# Nanobody contacts on a lumazine-binding protein from Aspergillaceae

A binder at this site has to cover nonpolar side chains that lie among charged ones, most of them acidic. Burying a nonpolar surface is generally favorable, but taking water away from a neighboring carboxylate is costly unless the binder supplies a polar partner. The target is a lumazine-binding protein from Aspergillaceae, possibly a single domain of it, and the binder is a nanobody (VHH). All structures and binding effects described here are computed predictions, not measurements.

Target sequence: MRNPTCPQDIKPTRTADFHEILAVAKLYTDAVRTSNPECIHKSFHKDATMCGHIGPDFANGPVTDLLEIMKEKGPEPSLISHLHILSTTPTTAIVEVDAEVDTVGFRDHLCMAKVDGRWQVMTKLYHLYEKKRA

Starting nanobody: EVQLVESGGGLVQAGGSLRLSCAASGFTFHLSTFGWYRQAPGKQRVVVASIYIGGTTEYPDSVKGRFTISRDNAKNTVYLQMNSLKPEDTAVYYCAKTLVGFSYTEHWGQGTQVTVSS

The predicted pose of the binder on its target:
Amino acid sequence: MRNPTCPQDIKPTRTADFHEILAVAKLYTDAVRTSNPECIHKSFHKDATMCGHIGPDFANGPVTDLLEIMKEKGPEPSLISHLHILSTTPTTAIVEVDAEVDTVGFRDHLCMAKVDGRWQVMTKLYHLYEKKRA
Amino acid sequence: EVQLVESGGGLVQAGGSLRLSCAASGFTFHLSTFGWYRQAPGKQRVVVASIYIGGTTEYPDSVKGRFTISRDNAKNTVYLQMNSLKPEDTAVYYCAKTLVGFSYTEHWGQGTQVTVSS
């Protein structure tokens, strides 16, 4: 019988947490696809930030900038995306989002925390790409 | 909803100066990249100045040192200061809003005519 208190034998992240983390990340891509602000409210912390490069310049701002961009752009039904969990701890996660819409592509790192039993995005670190014209 | 309204064009003598303005509304100005383009008769529309969200600017050699793009985020306005104007600068000048670079222009203004006489 193995000693259940050995640190290497204690599962560090519940399998259910992986499902919950991906579900939250999917709410973000659903928000972009549908331009639905409720998907952002359900996935991002109210004080969440986003930052990254747009062309040669670095942008840093609140998640409310994303809501304004979504309102301006409207739904993006052509969005294709791929989600990949890069790292977890009992209270943190990094999810990579690789995505494209008609005119741009982006690669995001969603920095997530479990706060009061809920996984939420605290920061989106991104790089915005110009797509090659067809 | 998105509007870009150019003003300040007109007739000017060679060697003179003009300042174009582009009043912007209906979108998040401080998260947008802007450019000034010009189109001479029978030619393609070409970029003459670019300004990114953090203030970085770019110019083609044909206007470098003579044209200056600027932005005022408080007034939601983009400017083009044109100095040492040449007859070759005669064109319709357009303000444009884009996402990342200038391969995908999202919105254009209606244009303002600049005519440089010799």
């Amino acid at each position: 019988m193995r000693n259940p208190t050995c640190p290497q034998d204690i599962k560090p992240t519940r399998t259910a947490d992986f499902h919950e983390i991906l579900a939250v990340a999917k709410l973000y891509t659903d928000a972009v696809r549908t331009s639905n602000p409720e998907c952002i409210h359900k996935s991002f912390h109210k004080d969440a930030t986003m930052c990254g490069h747009i062309g040669p310049d670095f942008a840093n701002g609140p998640v409310t900038d994303l809501l304004e961009i979504m309102k301006e752009k409207g739904p993006e039904p052509s969005l294709i995306s791929h989600l990949h969990i890069l790292s977890t701890t009992p209270t943190t996660a990094i999810v990579e989002v690789d995505a494209e819409v008609d005119t741009v592509g982006f690669r995001d790192h969603l920095c997530m925390a479990k706060v009061d039993g809920r996984w939420q995005v605290m920061t989106k670190l991104y790089h915005l790409y110009e797509k090659k014209r067809a | 909803e998105v509007q870009l309204v150019e003003s300040g064009g007109g007739l000017v003598q060679a060697g003179g100066s003009l300042r174009l303005s582009c009043a912007a509304s209906g979108f998040t100005f401080h998260l947008s990249t802007f450019g000034w383009y010009r189109q001479a008769p029978g030619k393609q529309r070409v970029v003459v100045a670019s300004i990114y969200i953090g203030g970085t600017t770019e110019y083609p050699d044909s206007v470098k040192g003579r044209f200056t793009i600027s932005r005022d985020n408080a007034k939601n306005t983009v400017y083009l200061q044109m100095n040492s104007l040449k007859p070759e600068d005669t064109a319709v000048y357009y303000c444009a809003k884009t996402l990342v670079g200038f391969s995908y222009t999202e919105h254009w203004g209606q244009g303002t005519q600049v005519t440089v006489s010799s």

Residues are numbered sequentially along each chain, without an antibody numbering scheme. Each variant is made from the template, meaning the best design so far, and is compared with it.

In the starting model, the nanobody's CDR1 lies against a target helix carrying D65, I69 and E72. CDR2 meets the target's turn from I54 to D57. CDR3 reaches from E72 and K73 on the helix to the target's V104 and its C-terminal stretch, L128 to R133.

## The CDR2 loop and the flank of CDR3

G54K, in CDR2, leaves predicted affinity about the same. The glycine forms a backbone hydrogen bond with target D57, and lysine keeps that bond while resting its side chain against the same residue. In CDR3, hydrogen bonds from binder S103 to target R133 and from binder Y104 to target K131 disappear. A positive charge beside an aspartate looks attractive, but the model shows no salt bridge between them. The starting design remains the template.

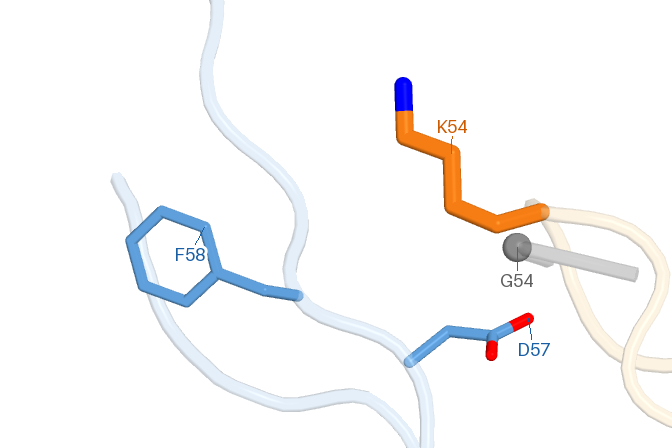
G54K beside target D57 and F58, with the old side chain in gray, the new one in orange and target residues in blue. In every panel, a dashed line is a polar contact in that particular model; the text goes by what most predictions agree on, which may be fewer bonds.

With G54R, the modelled interaction is again about as strong as the template's. Arginine retains the backbone bond to target D57, lies against D57 and F58, and adds a hydrogen bond to the F58 backbone. Meanwhile, binder V100 replaces L99 against target V104, and binder Y104 loses its bond to target K131 and its contact with R133. The gains and losses may cancel, and the mutation is not kept.

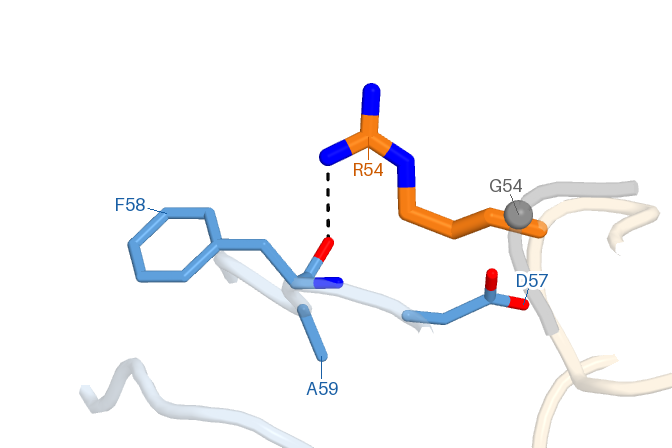
G54R with target D57, F58 and A59.

Y104H, in CDR3, is expected to make little difference to affinity. Tyrosine lies against target T103, K131 and R133 and bonds to the K131 backbone, whereas histidine finds no lasting partner. The nanobody shifts, so that its L99 meets target E72 in place of its F27, and CDR2 loses contact with target I54 and G55. The tyrosine's contacts therefore seem to add little, or to be replaceable. The template keeps Y104.

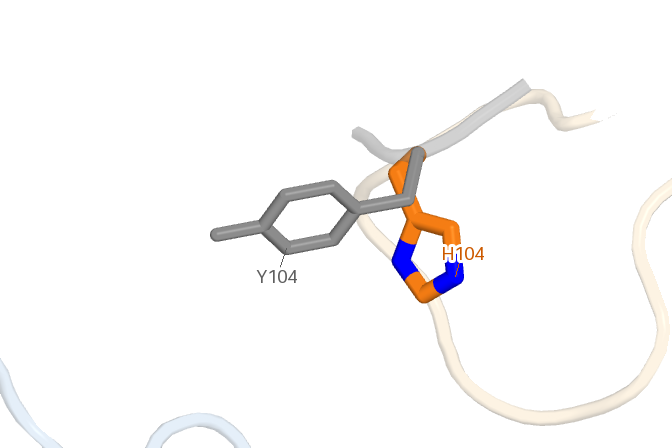
Y104H, with the old binder laid onto the new pose and no target residue near enough to draw.

Predicted affinity falls sharply with Y52V, in CDR2. The tyrosine covers target G55, P56 and D57, and with valine the nanobody has no reliable placement from which to read new contacts. Aromatic rings stack well against proline and the exposed backbone around glycine, and a short, branched side chain probably cannot cover that surface.

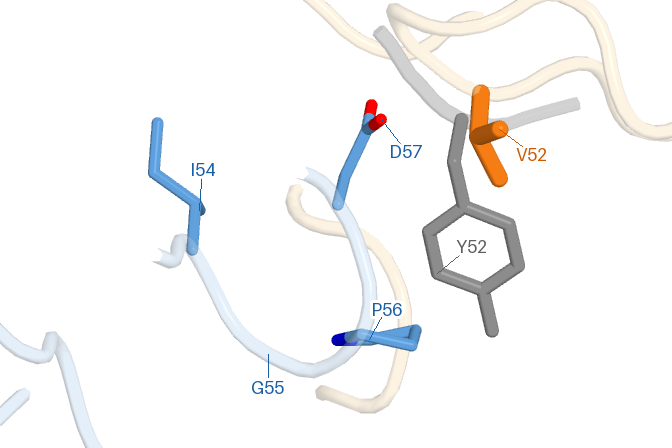
Y52V with the target's I54, G55, P56 and D57.

Y52K is expected to reduce affinity. It removes the same ring from the target's turn, and the binding geometry again becomes uncertain. Lysine is long and could in principle pair with target D57, but a flexible charged chain appears to be a poor substitute for a flat ring. Y52 stays.

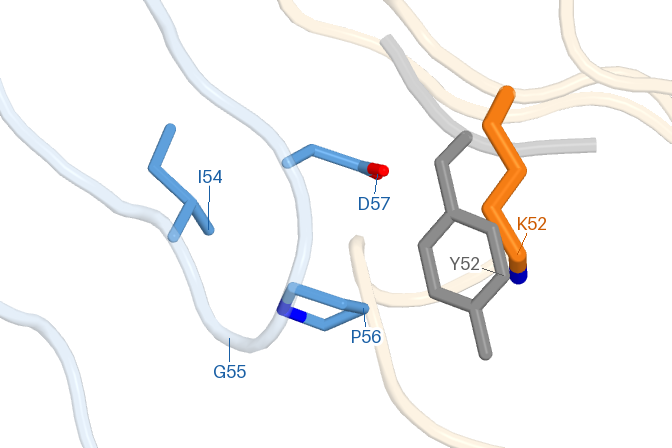
Y52K at the target turn formed by I54, G55, P56 and D57.

With G54H, the modelled interaction gets weaker. The complex cannot be placed with confidence, so the fate of the backbone bond to target D57 is unknown. Size alone is an unlikely cause, because lysine and arginine are tolerated. A rigid ring close to the backbone may be harder to accommodate than a chain that can bend away.

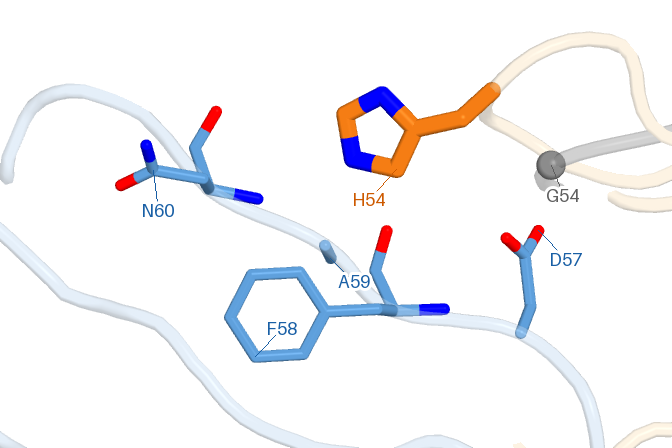
G54H alongside target D57, F58, A59 and N60.

## CDR3 and CDR1 along the target helix

K97D reverses a charge at the base of CDR3, and predicted affinity hardly changes. Lysine forms a salt bridge with target E72, while aspartate puts a negative charge next to it. The nanobody repositions, bonding its H30 to target D65 and bringing its F102 against target I69. It also gives up the bond from its G55 to target D57, along with the contacts of its L99 and V100 with target V104 and E130. The rearrangement may offset the repulsion, so this result does not show that the salt bridge is worthless. The template retains K97.

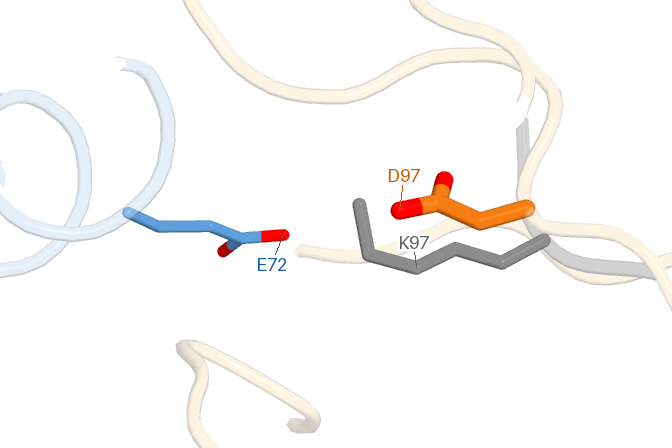
K97D next to target E72.

F102W, in CDR3, is expected to enhance affinity. Phenylalanine only grazes target E130. With tryptophan the pose changes, and the side chain settles among target V32, L66, I69, M70, K73, E76 and F106. The larger indole ring probably suits this mostly nonpolar pocket, where it can also lie against the hydrocarbon parts of the charged residues.

The surrounding loop changes partners as well. Binder S103 leaves target E130 and R133 and bonds through its backbone to target K73, which also gains a hydrogen bond from binder T105. Binder L99 leaves target V104. The F102W variant becomes the template.

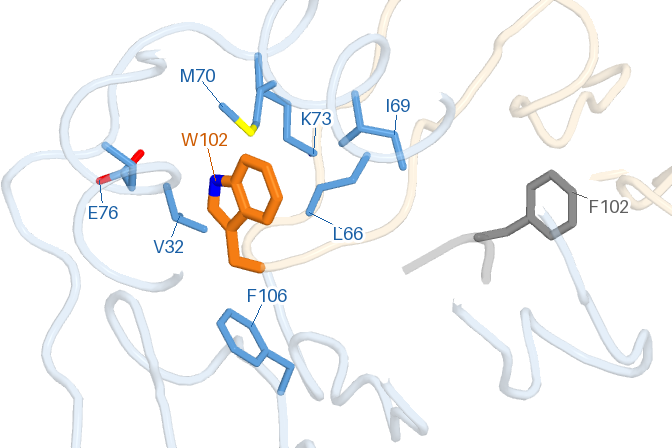
F102W, with the old binder laid onto the new pose, among target V32, L66, I69, M70, K73, E76 and F106.

Predicted affinity falls with L31H, in CDR1. Leucine touches both D65 and I69 on the target helix, while histidine contacts only D65, to which it forms a hydrogen bond. Nearby, binder S103 takes over from W102 in packing against target K73. The new, probably exposed hydrogen bond seems not to repay the lost nonpolar contact, and L31 stays.

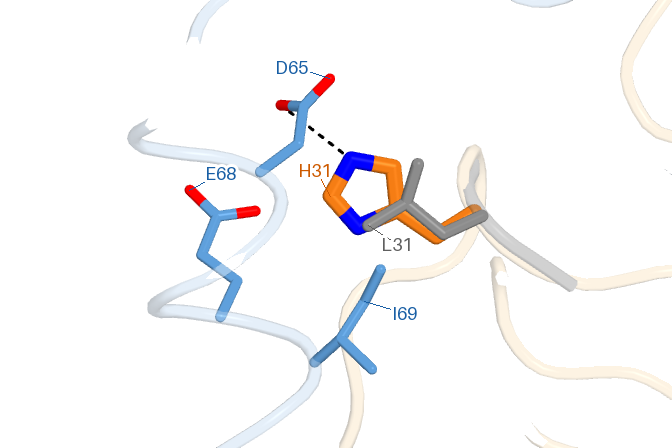
L31H facing target D65, E68 and I69.

## The CDR2 loop and the tip of CDR3

T56R, in CDR2, makes the modelled interaction much weaker. Threonine sits against target P56 and hydrogen-bonds to D57, and the arginine variant yields no dependable bound structure. Threonine holds a methyl and a hydroxyl close to the backbone, which plausibly matches this proline and aspartate pair. Arginine has a complementary charge but probably carries it too far out.

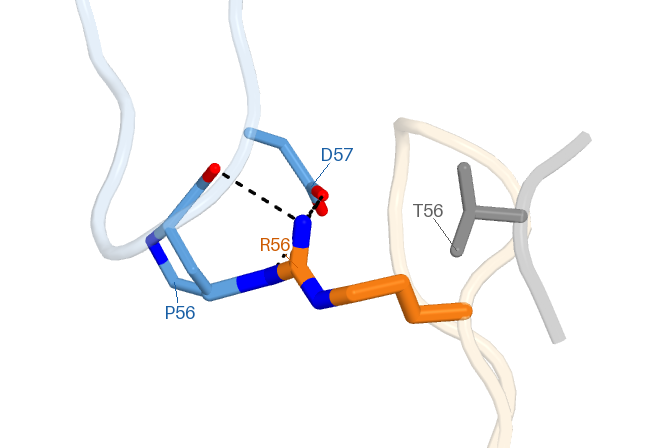
T56R with target P56 and D57.

The binder mutation G55N is expected to reduce affinity. In this template the glycine only brushes target D57, and asparagine does no more. The differences are in its neighbors: binder Y52 gains contact with target D57, but T56 loses its hydrogen bond to that residue, and binder I53 parts from target I54. Glycine may allow a loop shape that keeps these neighbors in place, and it is retained.

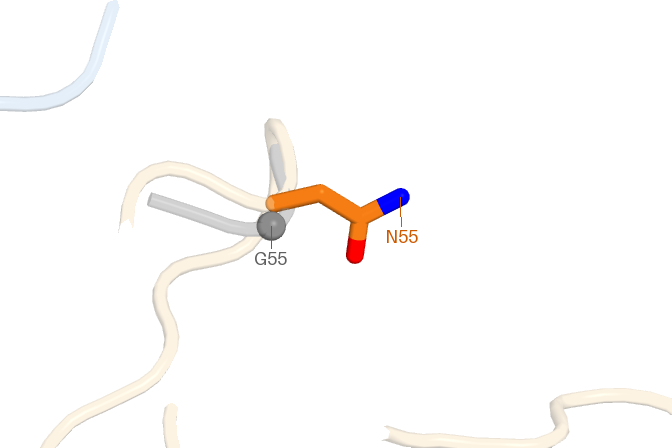
The binder's G55N mutation, with no target residue close enough to draw.

With S103G, in CDR3, predicted affinity rises. Serine and glycine make the same backbone hydrogen bond to target K73, so the contacts do not explain the gain. One possibility is that glycine eases the backbone conformation next to binder W102. The template is now F102W+S103G.

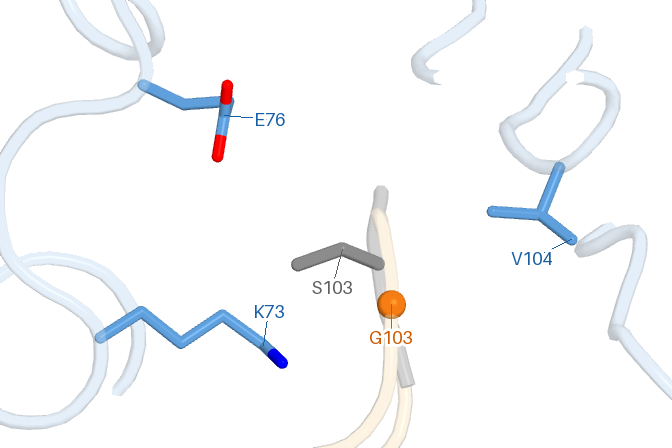
S103G near target K73, E76 and V104.

I53M, in CDR2, weakens the modelled interaction. Isoleucine contacts target I54 and A59 and makes a backbone bond to D57. Methionine keeps the bond and the A59 contact but misses I54. Binder T28 gains a hydrogen bond to target E68, while binder L31, Y52 and T105 lose their contacts with target I69, G55 and K73, respectively. The compact, branched isoleucine may seat the loop better than a flexible chain of similar hydrophobicity.

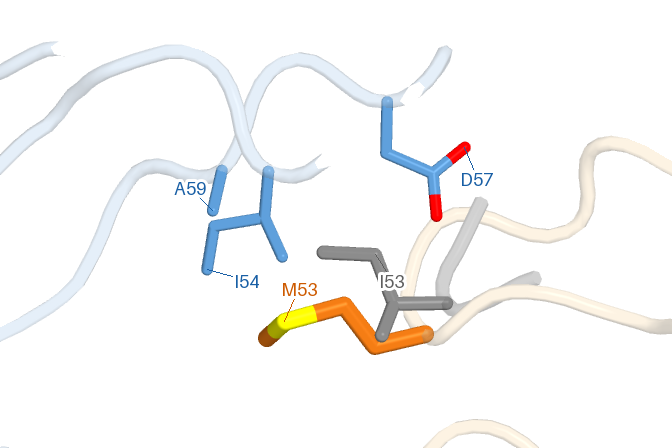
I53M with target I54, D57 and A59.

Y52P is expected to reduce affinity greatly. The tyrosine in this template covers target G55 and P56, whereas proline touches only D57. Binder I53 also loses target I54, and binder T56 loses both its contact with target P56 and its bond to D57. As with valine and lysine, loss of the aromatic surface is a likely cause, and proline may distort the backbone as well.

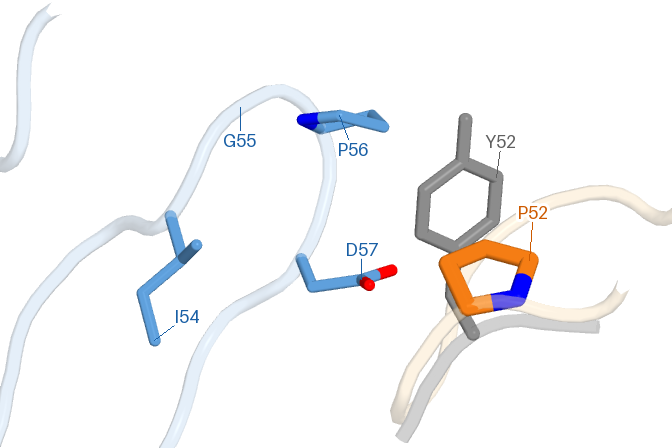
Y52P beside target I54, G55, P56 and D57.

Predicted affinity holds about level with G54A. Alanine preserves the backbone bond to target D57 and adds a small contact with it, leaving the other contacts as they are. This fits the lysine and arginine results, which suggest that the position works mainly through its backbone. The template remains F102W+S103G.

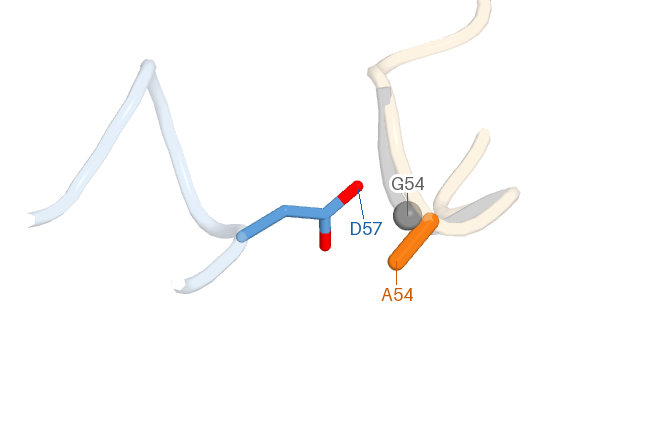
G54A next to target D57.

With W102S, the modelled interaction gets weaker. Tryptophan fills the pocket between the target's helix, V32 and F106, while serine has only glancing contact with target V104 and E130. The nanobody moves, gaining a bond from its T28 to target E68 but losing CDR2 contacts with target I54 and G55 and the bond from its T105 to target K73. Together with the phenylalanine comparison, this suggests that tryptophan both buries nonpolar surface and helps set the pose. W102 stays.

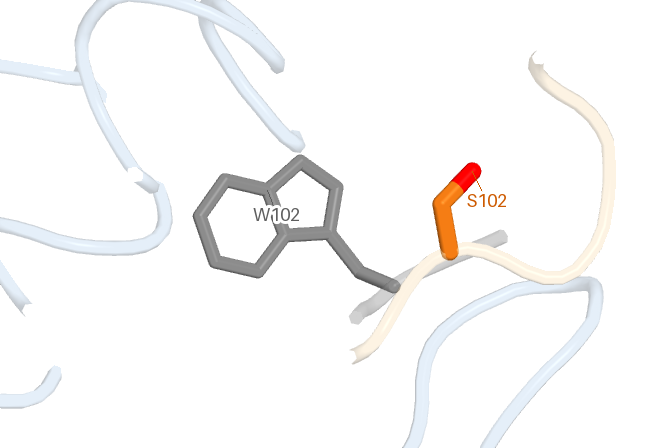
W102S, with the old binder laid onto the new pose and no target residue within drawing distance.

## CDR1 and the acidic face of the helix

H30R, in CDR1, is expected to enhance affinity. Histidine's hydrogen bond with target D65 becomes a salt bridge, and binder T28 gains a hydrogen bond to target E68. Arginine is reliably charged near neutral pH, unlike histidine, and its guanidinium group pairs well with a carboxylate. These gains apparently outweigh the losses, as binder L31 leaves target I69 and binder I53 gives up its bond to target D57 and its contact with A59. The template becomes H30R+F102W+S103G.

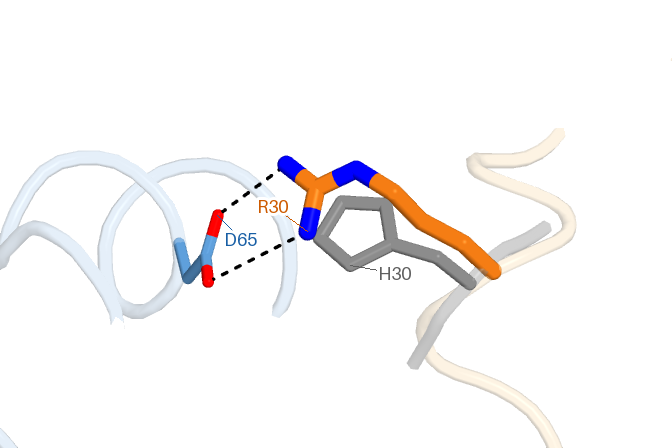
H30R facing target D65.

S32H leaves predicted affinity essentially unchanged. Serine has no persistent contact with the target, whereas histidine lies against target E72 and hydrogen-bonds to it. Binder I53 also regains target A59. The cost of removing water from the polar groups may cancel the benefit of the added contacts, and the mutation is not carried forward.

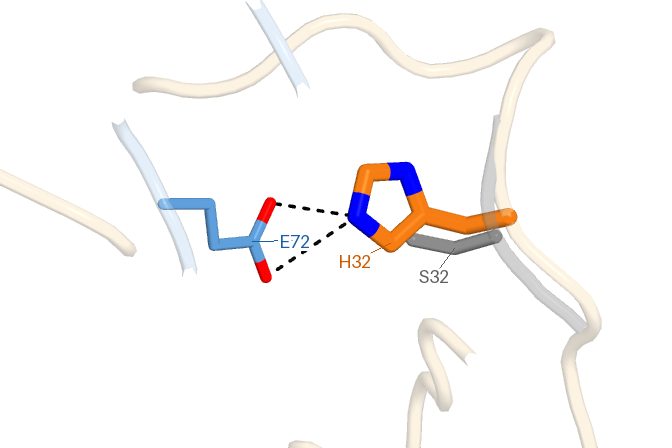
S32H beside target E72.

## The whole interface

The best design overall is H30R+F102W+S103G. Its predicted affinity is far higher than that of the starting nanobody, and its interface is modelled with confidence.

Final nanobody: EVQLVESGGGLVQAGGSLRLSCAASGFTFRLSTFGWYRQAPGKQRVVVASIYIGGTTEYPDSVKGRFTISRDNAKNTVYLQMNSLKPEDTAVYYCAKTLVGWGYTEHWGQGTQVTVSS

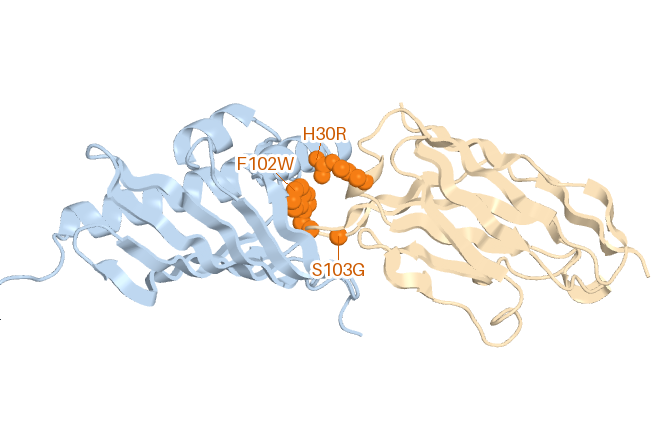
The final complex, with the target in pale blue, the binder in pale orange and the side chains that differ from the start as orange spheres.

## What this target wants from a binder

In CDR3, the predictions favor tryptophan at position 102, reaching the pocket lined by target V32, L66, I69, M70 and F106, with glycine beside it at 103. In the final model, binder L99, G103 and T105 hydrogen-bond to target K73, and binder V100 covers target I54, L128 and E130. Binder K97 pairs with target E72, although its reversal is tolerated in the starting design.

In CDR2, they favor a close fit to the target's turn: an aromatic ring at binder position 52, a branched nonpolar side chain at 53, glycine at 55 and threonine at 56. Target D57 is met by backbone and threonine hydrogen bonds, and position 54 accepts small or flexible residues. In CDR1, they favor arginine at 30 to pair with target D65, and leucine at 31 against the helix.

The predictions argue against removing the binder's Y52 ring, shrinking W102, or introducing histidine at 31 or 54, methionine at 53, asparagine at 55 or arginine at 56. They also give no support to adding positive charge merely because the site is acidic. Basic residues placed around target D57 are neutral or harmful to predicted affinity, and the one that helps, binder R30, is positioned to form a salt bridge.